# Mutating a nanobody against a HIT family protein

The target was a HIT family protein from Actinomycetes: MLLPVRWPRAQRRPVQACMRIRINASLGLPKLARVVTLLTSTKGSRPMPASSPPAGCLFCQSTNAELNKIVADNKTCYARWDNFPASDGHLEIVPKRHVVSFFELTPEEVQDAYALMVEAREAVAKRWNAQGYTIGVNEGRAAGRTVDHLHIHLIPRYFGDVPDPRGGVRRILPDCDPDSWAKPRREPVGSTI

The starting nanobody, numbered sequentially along its chain, was: QVQLVESGGALVQPGGSLRLSCAASGRTISIFSVRWYRQAPGKEREWVAYILFKSGIILYEDSVKGRFTISRDDARNTVYLQMNSLKPEDTAVYYCAALAVDEGGIDLYWGQGTQVTVSS

Modelled complex:
Amino acid sequence: MLLPVRWPRAQRRPVQACMRIRINASLGLPKLARVVTLLTSTKGSRPMPASSPPAGCLFCQSTNAELNKIVADNKTCYARWDNFPASDGHLEIVPKRHVVSFFELTPEEVQDAYALMVEAREAVAKRWNAQGYTIGVNEGRAAGRTVDHLHIHLIPRYFGDVPDPRGGVRRILPDCDPDSWAKPRREPVGSTI
Amino acid sequence: QVQLVESGGALVQPGGSLRLSCAASGRTISIFSVRWYRQAPGKEREWVAYILFKSGIILYEDSVKGRFTISRDDARNTVYLQMNSLKPEDTAVYYCAALAVDEGGIDLYWGQGTQVTVSS
């Protein structure tokens, strides 16, 4: 499944859209319906009004090399190495505008963030031979957000980096049971009570 | 280590055209992209455009869309920025930069810049 037809597809490649960008960790489920209607009629690429950057926001200071080790940037976004990397090559894609929620990004910011993620992933794959990626956003306090400036994590993964990688992002909840979905159970045939 | 050299900057009249070149040389394991920035006197450097080599993604800053075109010539290891319909506000030093991997890791490598002046 791949995707992302909703992204501005200036590059119409059968891309790997990093394979599966899925921002589930913060949202999920509510009801259906409401659907896609929202996105249809934006007025071109004008960004939403940005608030003034709060003093001391690390991510707003994208040009401060002592605070941000920059990988690359484009018009509206930049990529930076994580200060406390979970793995070799862990980085974030960050909008230059002070925006808190992934869902407040403009269409242009979404396109720019995706393009940087494609670029950064290619470099990380070459440099560290990453074998997979976990990608996500901690959207909202309930999902563990502690800094109120959006940053999209790209976390490279390597075979053997955990004993059992099944479950993936579900493991952020401690009751994840990888055996319940990763491998169908052989049926226990009426032998149990 | 990769080295980049820009060329093609000149003085032109408004409405004119220039083609800038960014030629890459030296040793590298891989180059992933080339991008252009510009810096006008007294202003911060700003991103203008880039091309990602593997995916083919090309993006432009809004004020240059439709006037500037980025392209590449792999036989010459060169990326071009074709600038048409130039305006006085396009006056700046133009820099190319490449995101690349070499023995020292991943980094942006910068050229020295080429001056573009659009003067009526």

All structures and outcomes described here were computed, not measured.

## Y to N at position 50

Carrying Y to N at position 50, the binder was predicted to bind far worse than the starting design, which served as the baseline. Y50, in CDR2, had hydrogen-bonded to target N74 and rested against it. Asparagine can also form hydrogen bonds but lacks the ring's reach and bulk, and the variant could not be placed reliably on the target.

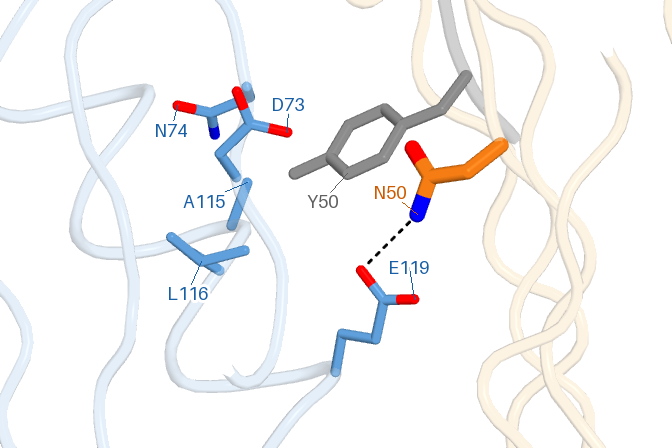
Y to N at position 50 near target D73, N74 and E119, with the old side chain gray, the new one orange and target residues blue. Throughout, dashed lines are the polar contacts of just the one model drawn; the description keeps to bonds found in a majority of the models.

## R to Y at position 35

Upon mutation of R to Y at position 35, the modelled complex formed far less readily. R35, in CDR1, had made a salt bridge with target E119 and a hydrogen bond to the backbone of target D73. No dependable pose emerged with tyrosine, plausibly because a neutral ring could not replace a positive charge beside these acidic residues.

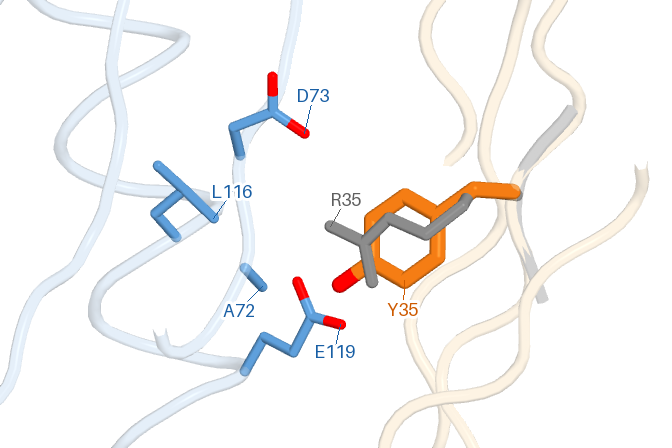
R to Y at position 35, with target A72, D73, L116 and E119.

## Y to Q at position 50

With Y to Q at position 50, the binder was expected to bind much less tightly. Glutamine is longer than asparagine, yet its placement was just as uncertain. The two results suggested that a polar group near target N74 was insufficient, and that the tyrosine ring itself mattered.

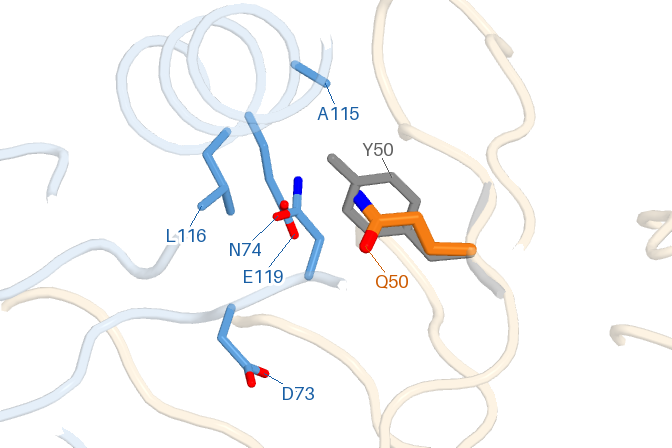
Y to Q at position 50, with target D73, N74 and E119.

## S to R at position 33

The variant carrying S to R at position 33 was predicted to bind far worse than the baseline. S33, in CDR1, had sat against target E119 and hydrogen-bonded to it. Arginine might seem a natural partner for glutamate, but it gave no convincing complex, probably because it was too large for the space.

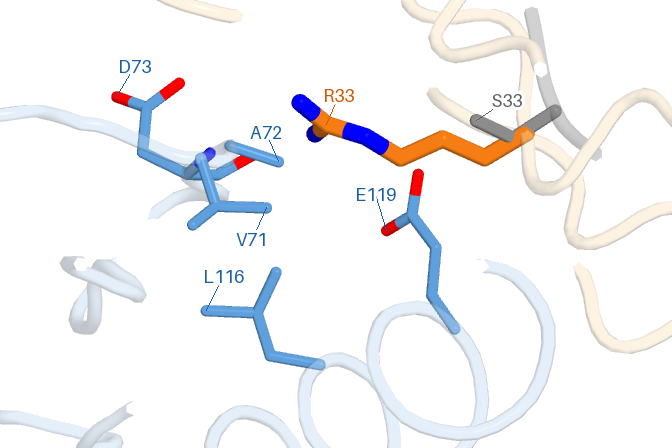
S to R at position 33, with target V71, D73 and E119.

## F to M at position 32

After mutation of F to M at position 32, the complex was predicted to form much less readily. F32, in CDR1, had lain across target E122, A123 and K126 on a helix. Methionine is also hydrophobic, but its flexible chain may have fitted that surface poorly; its own contacts could not be established.

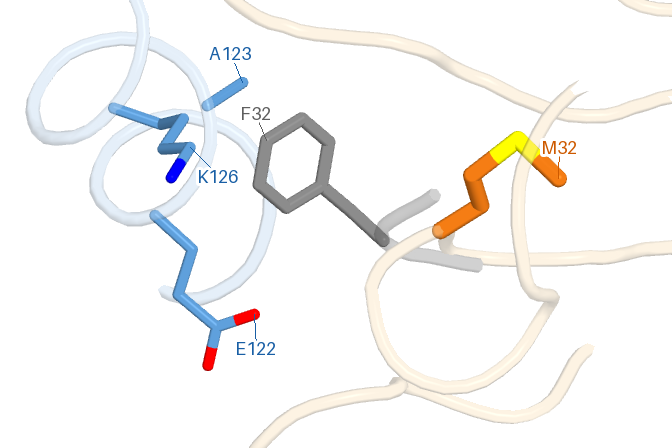
F to M at position 32, with target E122, A123 and K126.

## I to E at position 57

With I to E at position 57, binding was expected to be far weaker. I57, in CDR2, had made nonpolar contacts with target A115 and V118. The variant had no well-defined pose, consistent with the cost of pressing a carboxylate against a hydrophobic patch on an otherwise acidic helix.

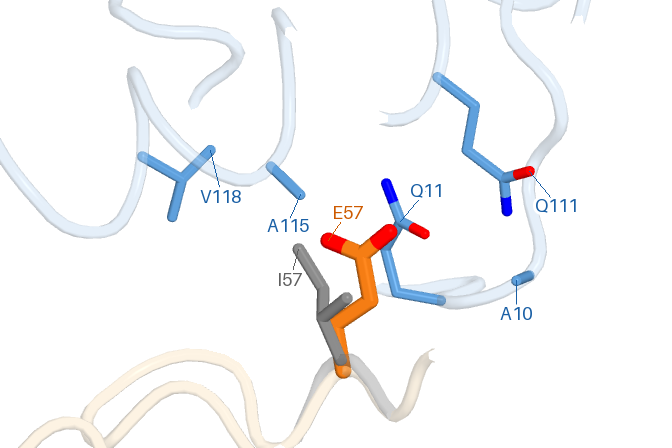
I to E at position 57, with target Q111, A115 and V118.

## K to Y at position 54 and S to G at position 55

Carrying K to Y at position 54 and S to G at position 55, the binder bound far worse in the prediction. In CDR2, K54 had leaned on target E122, while S55 had only grazed target V118 and E122. The new arrangement was unresolved, and neither the ring replacing a charge nor the flexible glycine could be blamed alone.

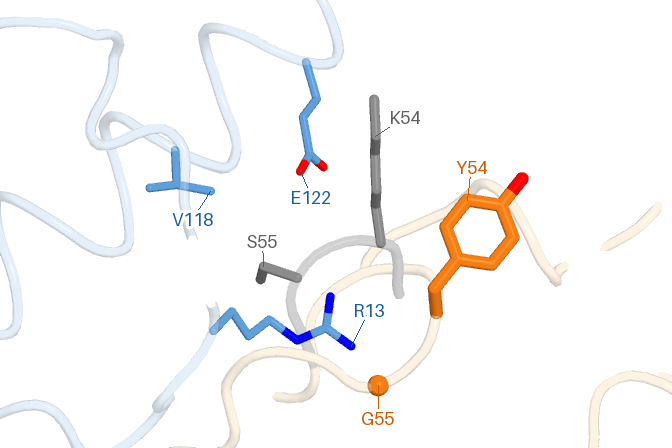
K to Y at position 54 and S to G at position 55, with target R13, V118 and E122.

## S to Y at position 33

Upon mutation of S to Y at position 33, the computed complex formed far less readily. Tyrosine kept a hydroxyl, but held it much farther from the backbone than the one that had bonded to target E119. As with arginine, no reliable pose resulted, again suggesting a size limit.

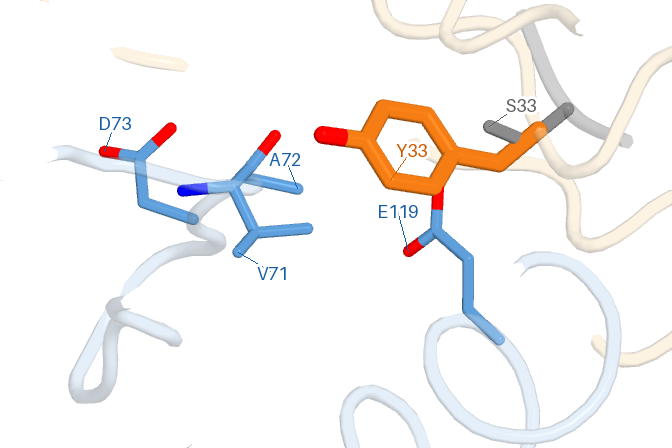
S to Y at position 33, with target V71, A72, D73 and E119.

## I to R at position 57

With I to R at position 57, the binder was expected to hold the target much less tightly. It could not be positioned with any certainty. Both charges had now fared badly here, so the likely requirement was a nonpolar partner for target A115 and V118. The starting design remained the baseline.

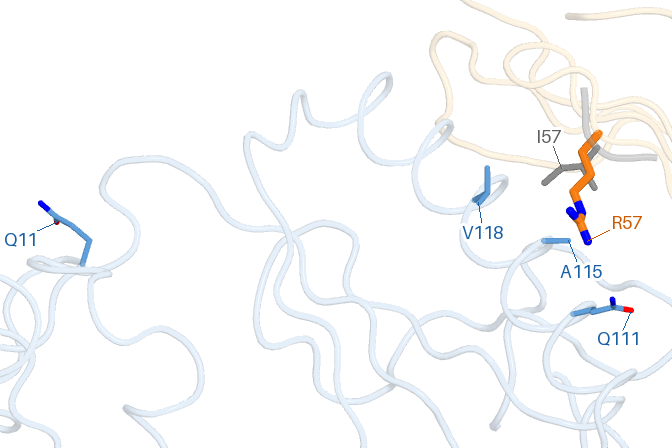
I to R at position 57, with target Q11, Q111, A115 and V118.

## S to K at position 55

Carrying S to K at position 55, the binder was predicted to bind better, and this variant became the baseline. Where serine had only brushed the helix, lysine packed against target V118, presumably through its long hydrocarbon stem. Binder L52 also gained contact with that valine. Binder Y50 lost its hydrogen bond and packing with target N74, so that pairing appeared dispensable.

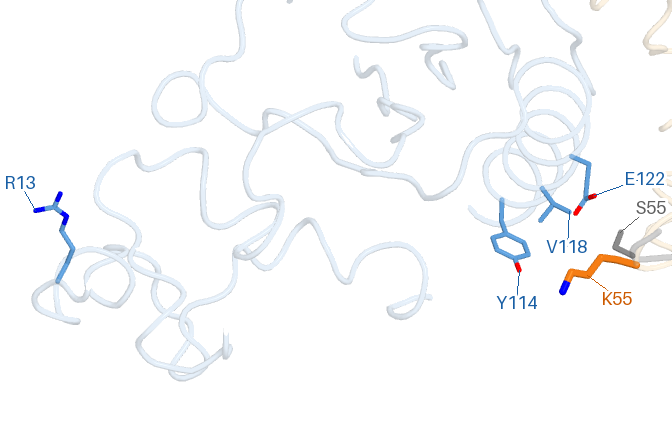
S to K at position 55, with target R13, Y114, V118 and E122.

## F to R at position 32

After mutation of F to R at position 32, the modelled complex formed much less readily. No trustworthy pose was obtained. Arginine could in principle pair with target E122, but the ring had also covered target A123 and K126, where a flexible, positively charged side chain was probably unsuitable.

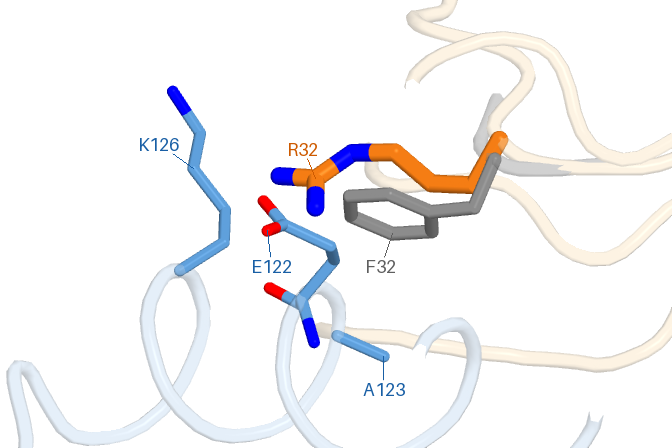
F to R at position 32, with target E122, A123 and K126.

## L to G at position 99 and L to V at position 108

With L to G at position 99 and L to V at position 108, binding was expected to weaken greatly. In CDR3, L99 had rested on target V71 and E119, while L108 had scarcely reached that valine. The variant's contacts were uncertain. Removing hydrophobic bulk may have left a gap or loosened the loop, but the two mutations were not tested separately.

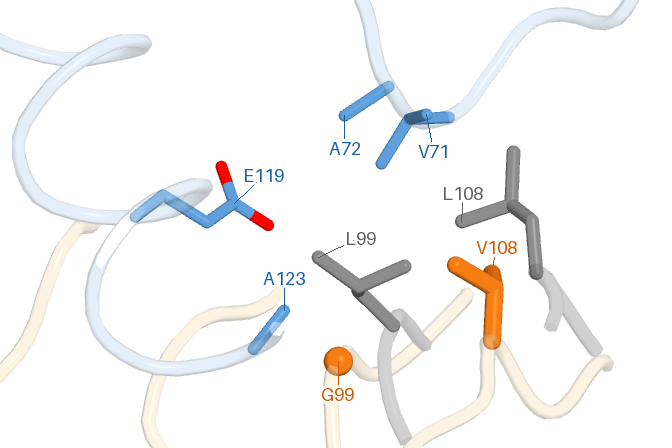
L to G at position 99 and L to V at position 108, with target V71, A72, E119 and A123.

## K to S at position 54

Carrying K to S at position 54, the binder was predicted to bind better than the baseline. K54 had packed against target E122 and, in this baseline, formed a salt bridge with it. Serine made a hydrogen bond instead, and the binder shifted on the target. Exposed salt bridges often contribute little, and the smaller residue may have allowed a better fit. S54 was carried forward with K55.

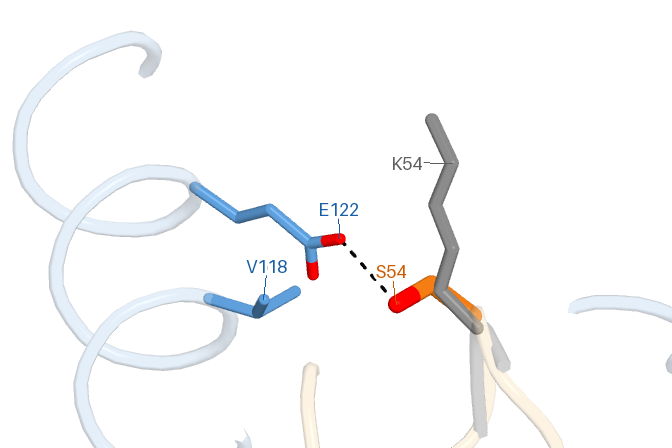
K to S at position 54, with target V118 and E122.

## T to V at position 28 and S to K at position 54

Upon mutation of T to V at position 28 and S to K at position 54, the complex was predicted to form less readily. T28, in CDR1, had touched target V5, whereas V28 found no lasting contact. K54 regained its salt bridge with target E122, but the pose moved and binder V101 parted from target R127. The result agreed with the preference for serine at position 54, although valine's share was unknown. The baseline was unchanged.

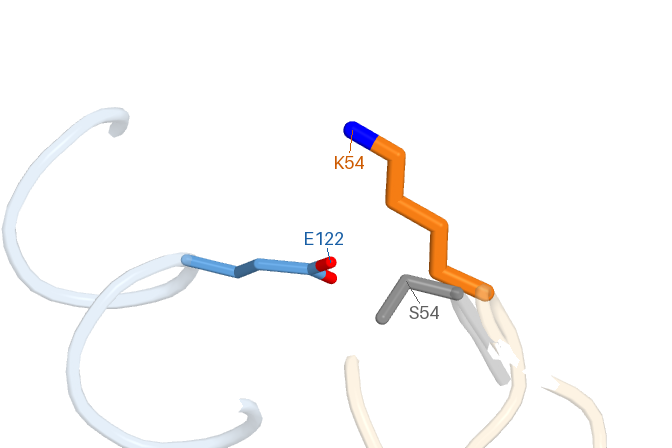
S to K at position 54, with target E122.

## T to V at position 28 and F to I at position 32

With T to V at position 28 and F to I at position 32, the binder was expected to bind more tightly, and both mutations entered the baseline. This time V28 lay against target V5 and formed a backbone-to-backbone hydrogen bond with target L3. I32 kept the ring's contacts with target E122 and A123, though not K126, suggesting that a compact, branched hydrophobe could serve here.

The pose shifted too. Binder L52 moved from target V118 to E122, binder E61 replaced D62 in the salt bridge with target K75, and binder I29 left target K126. The gain could not be assigned to either mutation alone.

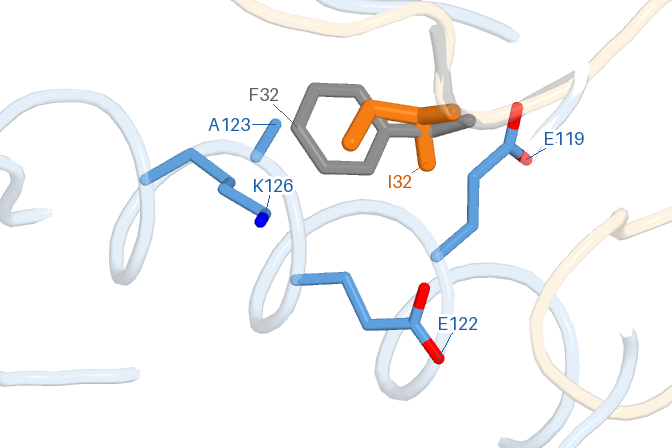
F to I at position 32, with target E119, E122, A123 and K126.

## E to D at position 103

Carrying E to D at position 103, the binder was predicted to bind about as well as the baseline. Although the pose moved, this CDR3 residue contacted target L2 in both forms, so the length of the acidic side chain seemed to matter little. E103 was retained.

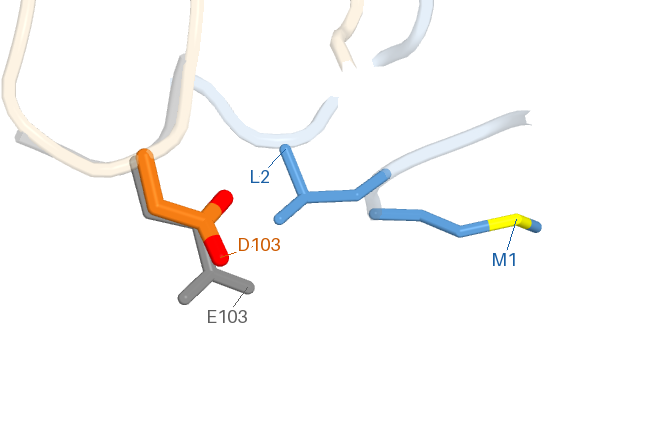
E to D at position 103, with target M1 and L2.

## The resulting design

The best design combined T to V at position 28, F to I at position 32, K to S at position 54 and S to K at position 55. It was predicted to bind far better than the start, with a confidently modelled interface.

Its sequence was: QVQLVESGGALVQPGGSLRLSCAASGRVISIISVRWYRQAPGKEREWVAYILFSKGIILYEDSVKGRFTISRDDARNTVYLQMNSLKPEDTAVYYCAALAVDEGGIDLYWGQGTQVTVSS

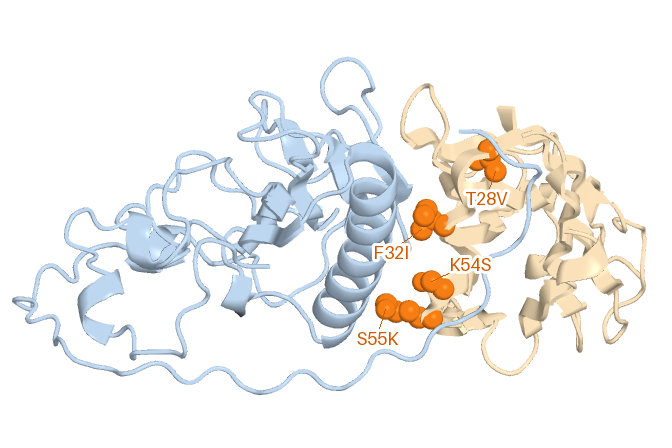
The whole final complex, with the target pale blue, the binder pale orange and side chains that differ from the start as orange spheres.

## What this target wants from a binder

The predictions favored a close fit to the target helix bearing E119 and E122. Target E119 was met by a small hydroxyl residue, S33, and a positive one, R35, with binder Y50, L52 and L99 packed around it. Target E122 was best served by serine at binder position 54, and target V118 by the long side chain of K55. Position 32 suited a branched or aromatic hydrophobe, and position 57 favored isoleucine over either charge.

Other modelled contacts went untested: binder Y37 hydrogen-bonded to target D73, binder I106 lay against target W81, A123, V124 and R127, and binder I31, V34 and F53 helped enclose target W7.

The predictions argued against bulky residues at binder position 33, loss of the positive charge at 35, amides in place of the ring at 50, long flexible side chains at 32, charges at 57, and trimming the leucines at 99 and 108 together.